Reading a minibinder's interface with a DUF2470 protein

An isoleucine juts from a helix of our target, a DUF2470 domain-containing protein from Streptomyces, and the second and third helices of a 70-residue minibinder close around it. Every structure and binding outcome we discuss is a computational prediction, and none has been measured.

Target: MPTEHPVRISGPDDAPPETAAIRLIALLPKGWRATVLDCHDGTATLRLTVPDGLTPPAVDRTLDDILANPVLRGWTKA

Starting binder: MSFEESLEFFKEKAPLDYHTIMRMFEWHEGEIRKKKENGEELTEDDKKDIKNDMKKLEKFIERLLDQLLN

Predicted structure:
Amino acid sequence: MPTEHPVRISGPDDAPPETAAIRLIALLPKGWRATVLDCHDGTATLRLTVPDGLTPPAVDRTLDDILANPVLRGWTKA
Amino acid sequence: MSFEESLEFFKEKAPLDYHTIMRMFEWHEGEIRKKKENGEELTEDDKKDIKNDMKKLEKFIERLLDQLLN
């Protein structure tokens, strides 16, 4: 059964959280799903649905790799 | 389904995602406007960044449609 994983990311002043959410979601591996829950105050909140069989640390490692992408420079897990 | 038809569908079925899309367009529009007001022109890197974000938006829309229709 697929599992849900909450993600919050925060960025630099004046960085639009909506653009960061779109960039992050575009970079997700195949089979991952995402819902934007909220974007405000430099923060994007997402709910990921990941394929069954992934551990929480494996999900976190994948997110860390995505956040290392230059298009998300300045964005970190909150 | 056309881009415009997709947006109308999202406006009803995925309003937070619709808002997210529209805010990205507004942000890029605003950045272009700021450069014009400062007497600056878009660089080739600026144009490339906009194009890259439009490609990411296409991917975002494709995923969203798949989630809503399947």

That isoleucine is target Ile22. Charged Glu18 and Arg23 share its helix, which leads through a loop into a strand. Each step alters the current lead, meaning the best design so far, beginning with the starting binder.

Problem 1. Binder His19, on helix 2, grazes target Glu18, while Leu57, on helix 3, rests against target Ile22. If we make His19Phe/Leu57Phe, do we lose affinity?

Solution. Yes, predicted affinity falls sharply, and no reliable complex emerges. A rigid ring at 57 may crowd Ile22, but we cannot separate the two substitutions.

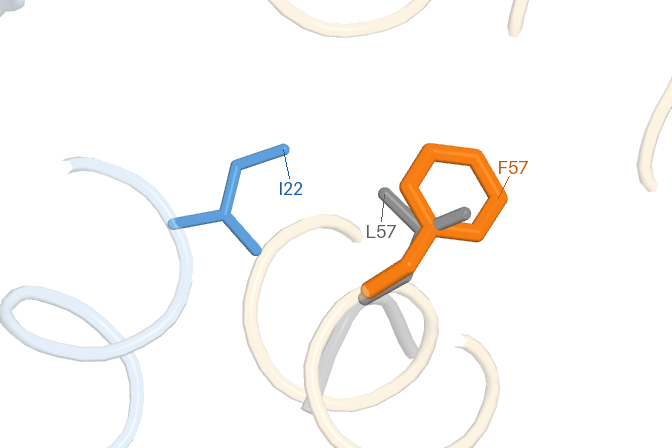
Leu57Phe beside target Ile22, with the old side chain gray, the new one orange and the target residue blue. The close-ups each come from a single predicted structure, whose polar contacts are dashed; only those that persist from model to model count as bonds in the text.

Problem 2. Binder Trp27 covers target Pro16, and binder Phe60 lies across target Ile22, Ile25 and Val36. Is binding enhanced by the Trp27Val/Phe60Thr variant?

Solution. No, predicted binding is greatly diminished, with no convincing placement. Both rings give way to small branched side chains, which probably leave hydrophobic surface uncovered.

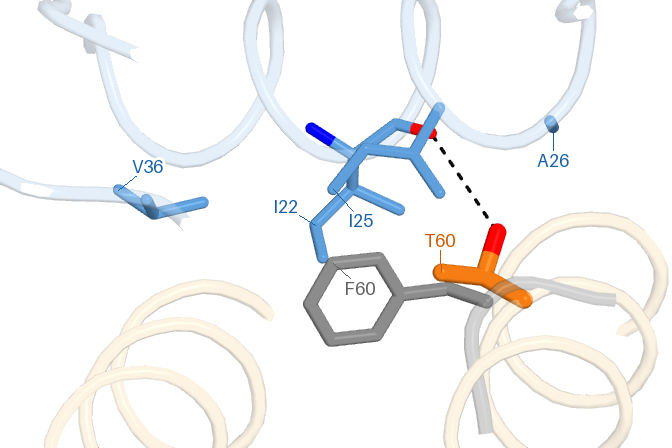
Phe60Thr with target Ile22, Ile25, Ala26 and Val36.

Problem 3. Binder Asp53, on helix 3, forms a salt bridge with target Arg23. Does Asp53Tyr raise, lower or preserve binding?

Solution. It lowers predicted binding severely, leaving the docking uncertain. Tyrosine is bulky and neutral, so the lost charge pairing is a plausible cause.

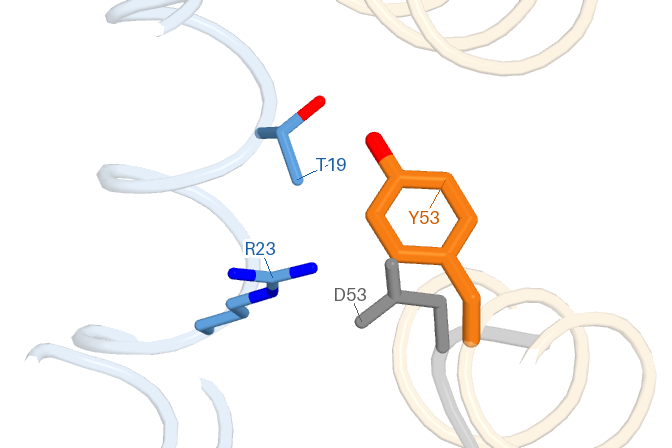
Asp53Tyr, overlaid on the current lead's pose, near target Thr19 and Arg23.

Problem 4. Binder Met24 touches target Thr19 and Ile22, while binder Arg63 hydrogen-bonds to the target backbone at Ile25, Leu28 and Trp32. Would you say Met24Leu/Arg63Lys pushes affinity up or down?

Solution. Far down, the prediction says, and it offers no dependable structure. Branched leucine may fit less well than flexible methionine, and lysine has fewer hydrogen-bond donors than arginine, but neither can be blamed individually.

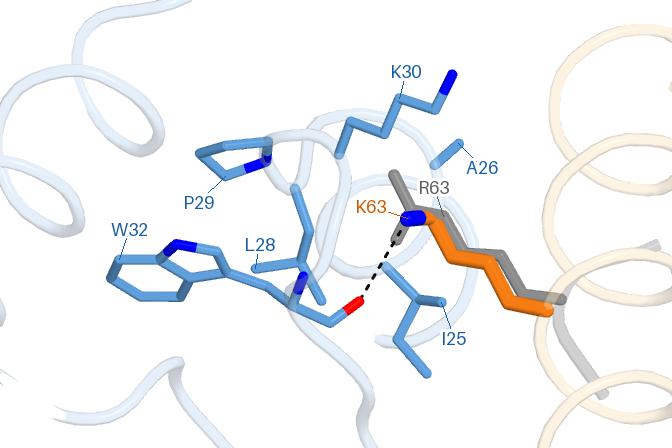
Arg63Lys with target Ile25, Leu28, Pro29 and Trp32.

Problem 5. One turn beyond Arg63 and its bonds to the target loop, binder Gln67 leans on target Arg33 and hydrogen-bonds to the backbone of Ala34. Does Arg63Tyr/Gln67Asn bind more tightly than the current lead?

Solution. No, less tightly, as modelled. Tyr63 meets target Ile25, Arg33 and Ala34, bonding to the Ala34 backbone, and Asn67 bonds to Arg33. These contacts apparently fail to make up for the lost loop bonds, and binder Lys56 also parts from target Leu27.

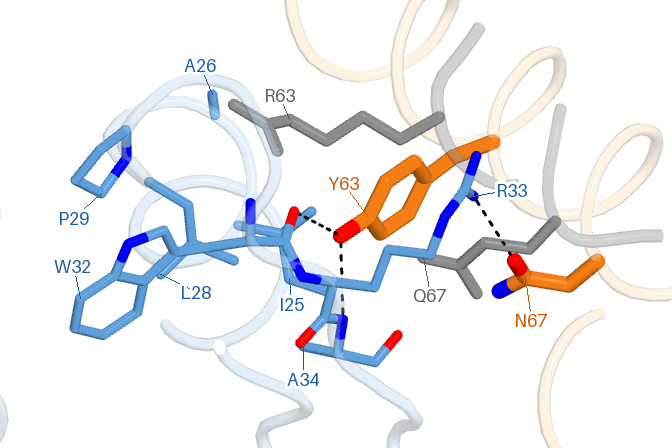
Arg63Tyr/Gln67Asn with target Ile25, Leu28, Trp32, Arg33 and Ala34.

Problem 6. Return to binder Asp53 and its salt bridge with target Arg23. Does Asp53Glu weaken or strengthen binding?

Solution. It greatly weakens predicted binding, and no trustworthy arrangement appears. Glutamate keeps the charge and adds just one methylene, which suggests that reach and geometry matter here.

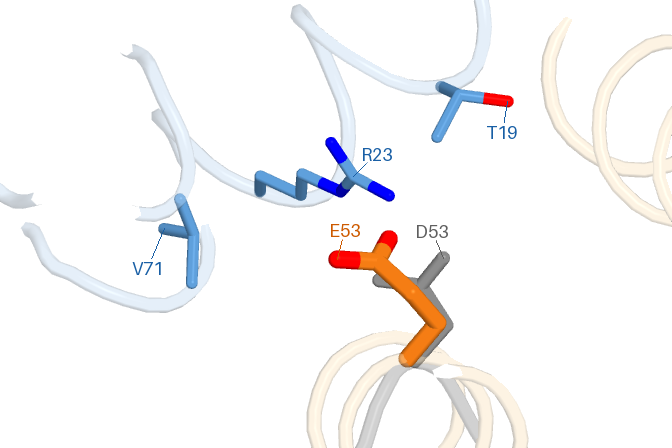
Asp53Glu, overlaid on the current lead's pose, near target Thr19, Arg23 and Val71.

Problem 7. Binder Thr20 sits against target Glu18 and Ile22, next to the hydrophobic patch under binder Phe60. If we make Thr20Lys/Phe60Val, do we lose affinity?

Solution. Yes, computed affinity drops steeply, and the binder cannot be placed with confidence. Lysine might pair with Glu18, but it also brings charge beside Ile22, and valine probably cannot span the patch as a ring does.

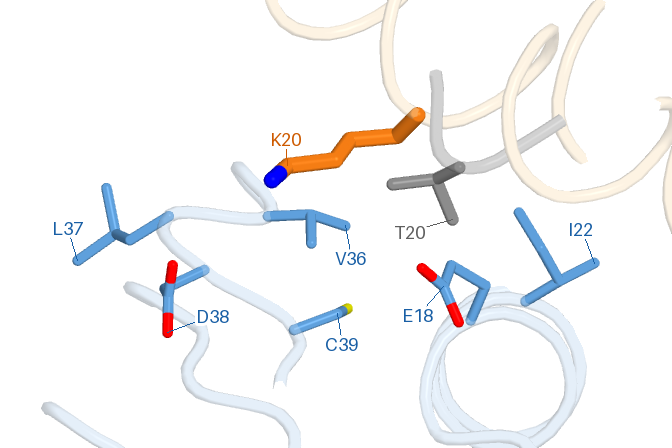
Thr20Lys with target Glu18, Ile22, Val36 and Asp38.

Problem 8. Consider again binder Asp53, the partner of target Arg23. Is binding enhanced by the Asp53Thr variant?

Solution. No, it is much diminished in the prediction, with no credible complex. Threonine is short and polar but neutral. Alongside tyrosine and glutamate, it suggests that this position needs both short reach and negative charge.

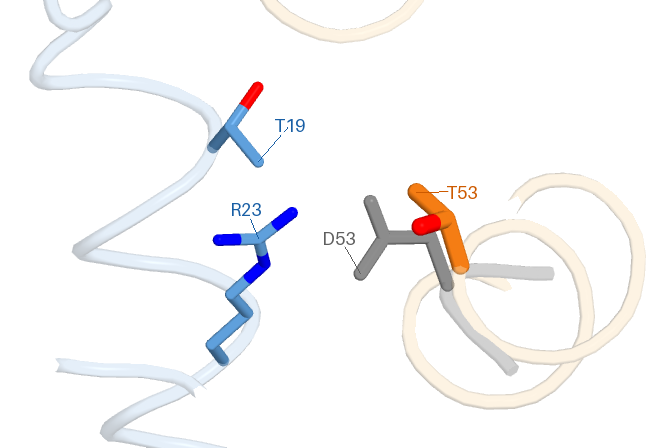
Asp53Thr, overlaid on the current lead's pose, near target Thr19 and Arg23.

Problem 9. Binder Asp17, on helix 2, only brushes target Val36, while binder Gln67 engages target Arg33 and Ala34. Does Asp17Met/Gln67Leu raise, lower or preserve binding?

Solution. It lowers expected binding a great deal. Leucine's short, branched side chain may suit the strand poorly, or methionine may intrude at 17, but we have no reliable contacts to settle the matter.

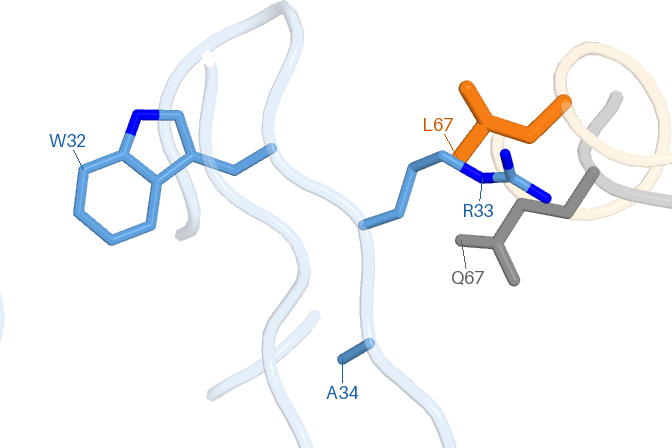
Gln67Leu with target Trp32, Arg33 and Ala34.

Problem 10. Binder Arg63 lies along target Ile25 and Leu28, bonding to the backbone where the helix ends. In your opinion, does Arg63Phe push affinity up or down?

Solution. Down, by a large predicted margin, with the binding mode unresolved. A helix end exposes carbonyl oxygens, and a phenyl ring cannot donate hydrogen bonds to them, which likely explains the loss.

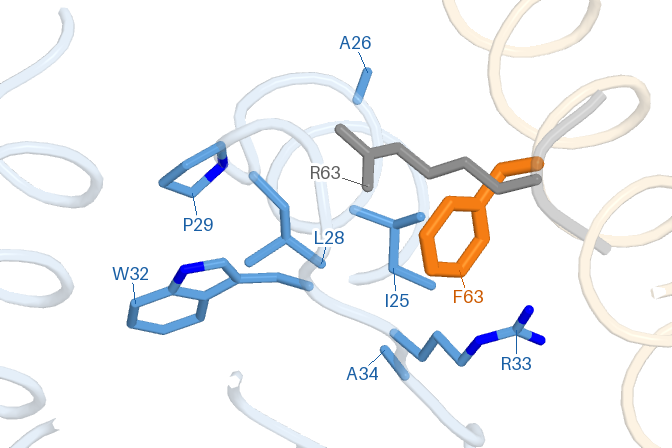
Arg63Phe with target Ile25, Leu28, Trp32 and Ala34.

Problem 11. Binder Met24 nestles against target Thr19 and Ile22, and binder Arg63 holds the loop backbone. Does Met24Tyr/Arg63Trp bind more tightly than the current lead?

Solution. No, far less tightly by computation, and no clear docking results. Two flexible chains become large rings, so crowding at either site or lost hydrogen bonds could be responsible.

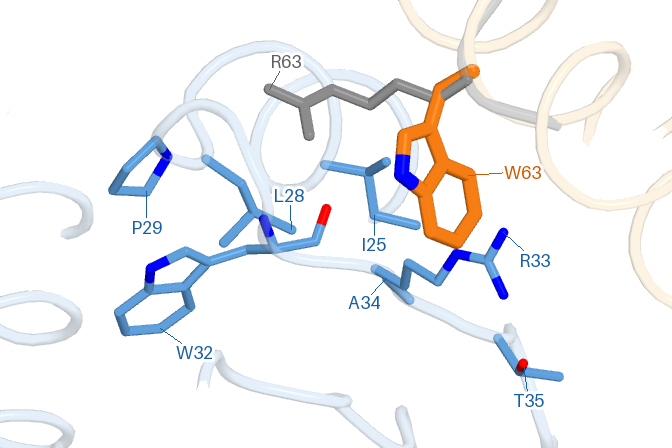
Arg63Trp, overlaid on the current lead's pose, near target Ile25, Leu28, Trp32 and Arg33.

Problem 12. Binder Asp17 makes only glancing contact with target Val36. Does Asp17Val weaken or strengthen binding?

Solution. It strengthens predicted binding, and this variant becomes the current lead. Val17 has no persistent target contact, but its neighbor Leu16 now reaches target Val36. The benefit seems indirect: replacing a charge with a compact nonpolar group may let this part of helix 2 settle against the strand.

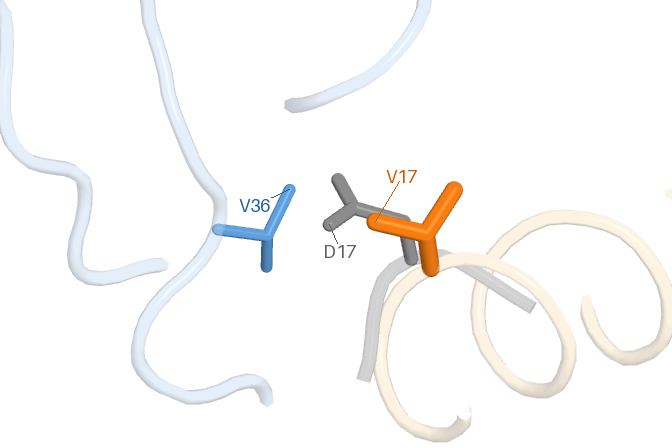
Asp17Val near target Val36.

Problem 13. Binder Lys59 rests on target Ala26, and binder Arg63 now bonds to the backbone of target Ile25, Leu28, Pro29 and Trp32. If we make Lys59Arg/Arg63Glu, do we lose affinity?

Solution. Yes, modelled affinity falls heavily, without a dependable complex. Glutamate would face carbonyl oxygens with a negative charge and nothing to donate. That makes it the likelier cause, although this step does not isolate it.

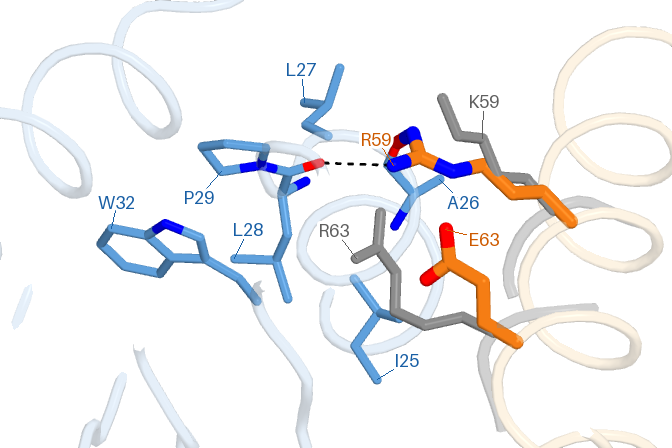
Lys59Arg/Arg63Glu with target Ile25, Ala26, Leu28, Pro29 and Trp32.

Problem 14. Along the target strand, binder Leu16 contacts Val36 and Leu37, and binder Gln67 contacts Arg33 and Ala34. Is binding enhanced by the Leu16Ile/Gln67Met variant?

Solution. Yes, predicted binding is enhanced, and both substitutions join Val17 in the current lead. Ile16 meets target Val36 and Asp38, while Met67 lies over target Arg33 and Ala34. Binder Leu64 gains contact with target Ile25 and Thr35, and binder Arg63 with Ile25. Broader packing may outweigh glutamine's lost hydrogen bonds, though the credit belongs to the pair.

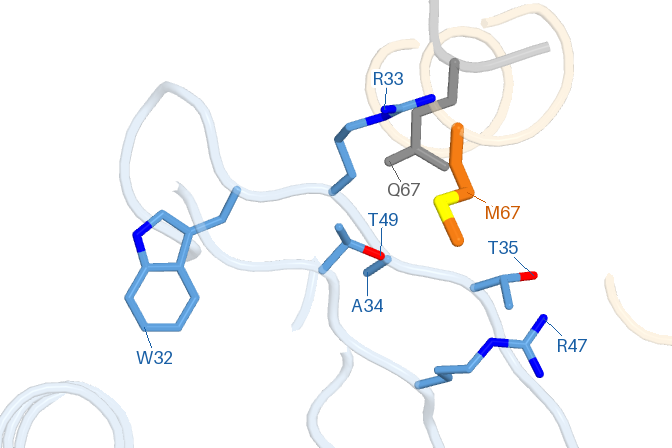
Gln67Met with target Arg33, Ala34, Thr35 and Thr49.

Problem 15. Binder Met24 covers target Thr19 and Ile22, and binder Met67 covers target Arg33 and Ala34. Does Met24Gln/Met67Tyr raise, lower or preserve binding?

Solution. It lowers computed binding drastically, leaving the binder's position in doubt. A polar amide may be unwelcome against Ile22, or tyrosine may be too bulky for the strand.

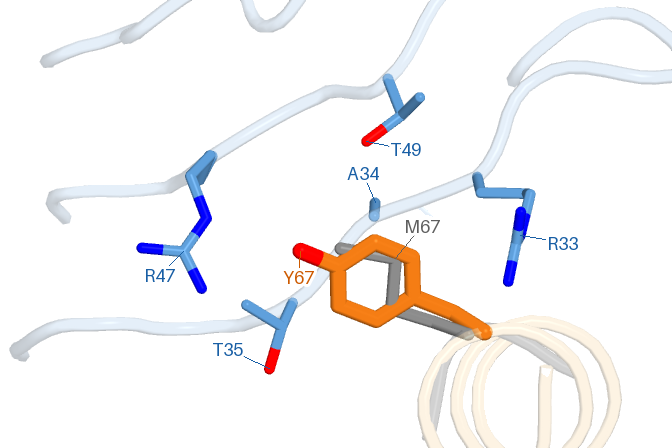
Met67Tyr, overlaid on the current lead's pose, near target Arg33, Ala34, Arg47 and Thr49.

Problem 16. Binder Leu64 touches target Ile25, Ala34 and Thr35, and binder Met67 lies on target Arg33 and Ala34. Do you think Leu64Val/Met67Gln pushes affinity up or down?

Solution. Up, according to the prediction, and both substitutions are carried forward. Val64 keeps only Thr35, while Gln67 spans target Arg33, Ala34 and Thr35 and hydrogen-bonds to Thr49. Binder Ile16 shifts from target Asp38 to Leu37, and binder Arg63 trades a backbone bond at target Pro29 for one at Ala26. Binder Asp66 exchanges its salt bridge with target Arg33 for packing. Glutamine did not reach Thr49 earlier, so the smaller valine may let helix 3 sit differently.

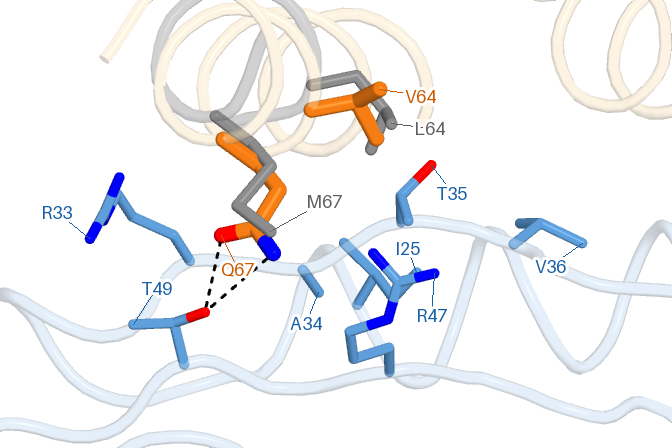
Leu64Val/Met67Gln with target Ile25, Arg33, Ala34, Thr35 and Thr49.

Problem 17. Binder Lys56 stretches over target Arg23, Ala26 and Leu27, and binder Gln67 crosses the strand to target Thr49. Does Lys56Ile/Gln67Glu bind more tightly than the current lead?

Solution. No, it is predicted to bind less tightly. Ile56 gains target Ile22 but gives up Leu27. Glu67 keeps the Thr49 bond and forms salt bridges with target Arg33 and Arg47, yet sits close to target Glu4, and binder Arg63 loses its bond to target Ala26. Repulsion and lost contacts may outweigh the new bridges.

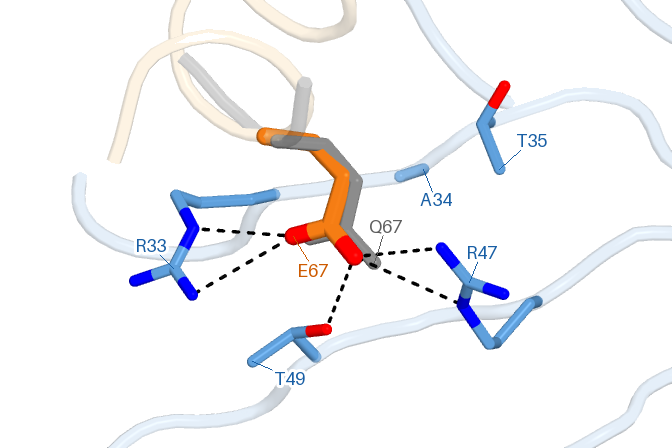
Gln67Glu with target Arg33, Ala34, Arg47 and Thr49.

Problem 18. Binder Arg63 bonds to the backbone of target Ile25, Ala26 and Leu28, while binder Asp66 touches target Arg33 and bonds to it through its own backbone. Does Arg63Lys/Asp66Glu weaken or strengthen binding?

Solution. Neither; predicted binding is about steady, and we keep the current lead. Lys63 still lies against target Ile25 and Leu28 and bonds to the backbone of Leu28 and Pro29, while Glu66 retains only the packing with Arg33. Lysine can evidently serve as the donor here. That casts suspicion on Met24Leu in step 4, although the surrounding sequence differs.

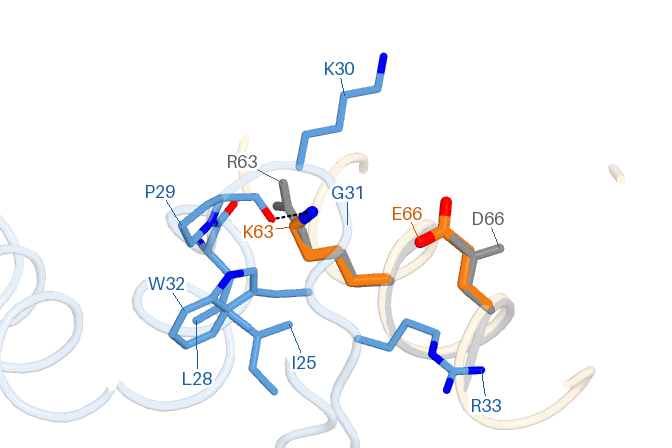
Arg63Lys/Asp66Glu with target Ile25, Leu28, Pro29 and Arg33.

The best design in the series comes from step 16 and is predicted to bind far better than the start. It carries Leu16Ile/Asp17Val/Leu64Val, with position 67 back at glutamine.

Final binder: MSFEESLEFFKEKAPIVYHTIMRMFEWHEGEIRKKKENGEELTEDDKKDIKNDMKKLEKFIERVLDQLLN

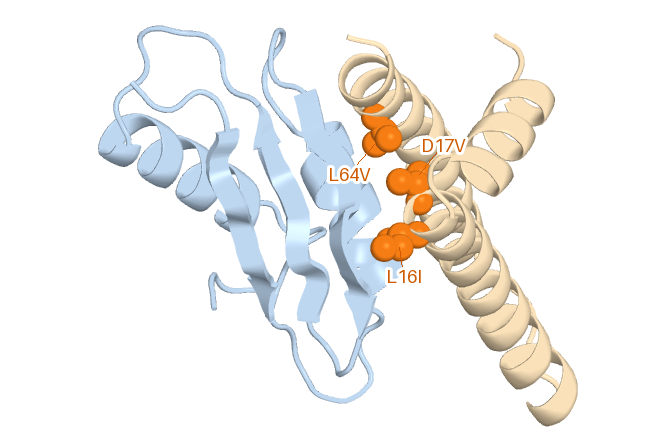
The final complex, with the target pale blue, the binder pale orange and the side chains changed by Leu16Ile/Asp17Val/Leu64Val as orange spheres.

What, then, does this target want? The predictions favor a largely nonpolar collar around target Ile22, made of binder Thr20, Met24, Leu57 and an aromatic Phe60. Beside it, binder Trp27 covers target Pro16 and binder Arg23 pairs with target Glu18. The collar residues change only in paired substitutions, so their individual importance is inferred.

On helix 3, the predictions favor aspartate at 53, facing target Arg23, and a long, positive hydrogen-bond donor at 63, facing the backbone where the target helix ends. Along the target strand, they favor compact hydrophobic residues at binder positions 16, 17 and 64, together with a neutral, flexible side chain at 67, best of all glutamine paired with Val64.

They argue against lengthening or neutralizing Asp53 and against a ring or an acid at 63. Variants that shrink Phe60 or replace Met24 also fare poorly, and extra salt bridges from position 67 are no guarantee of better predicted binding.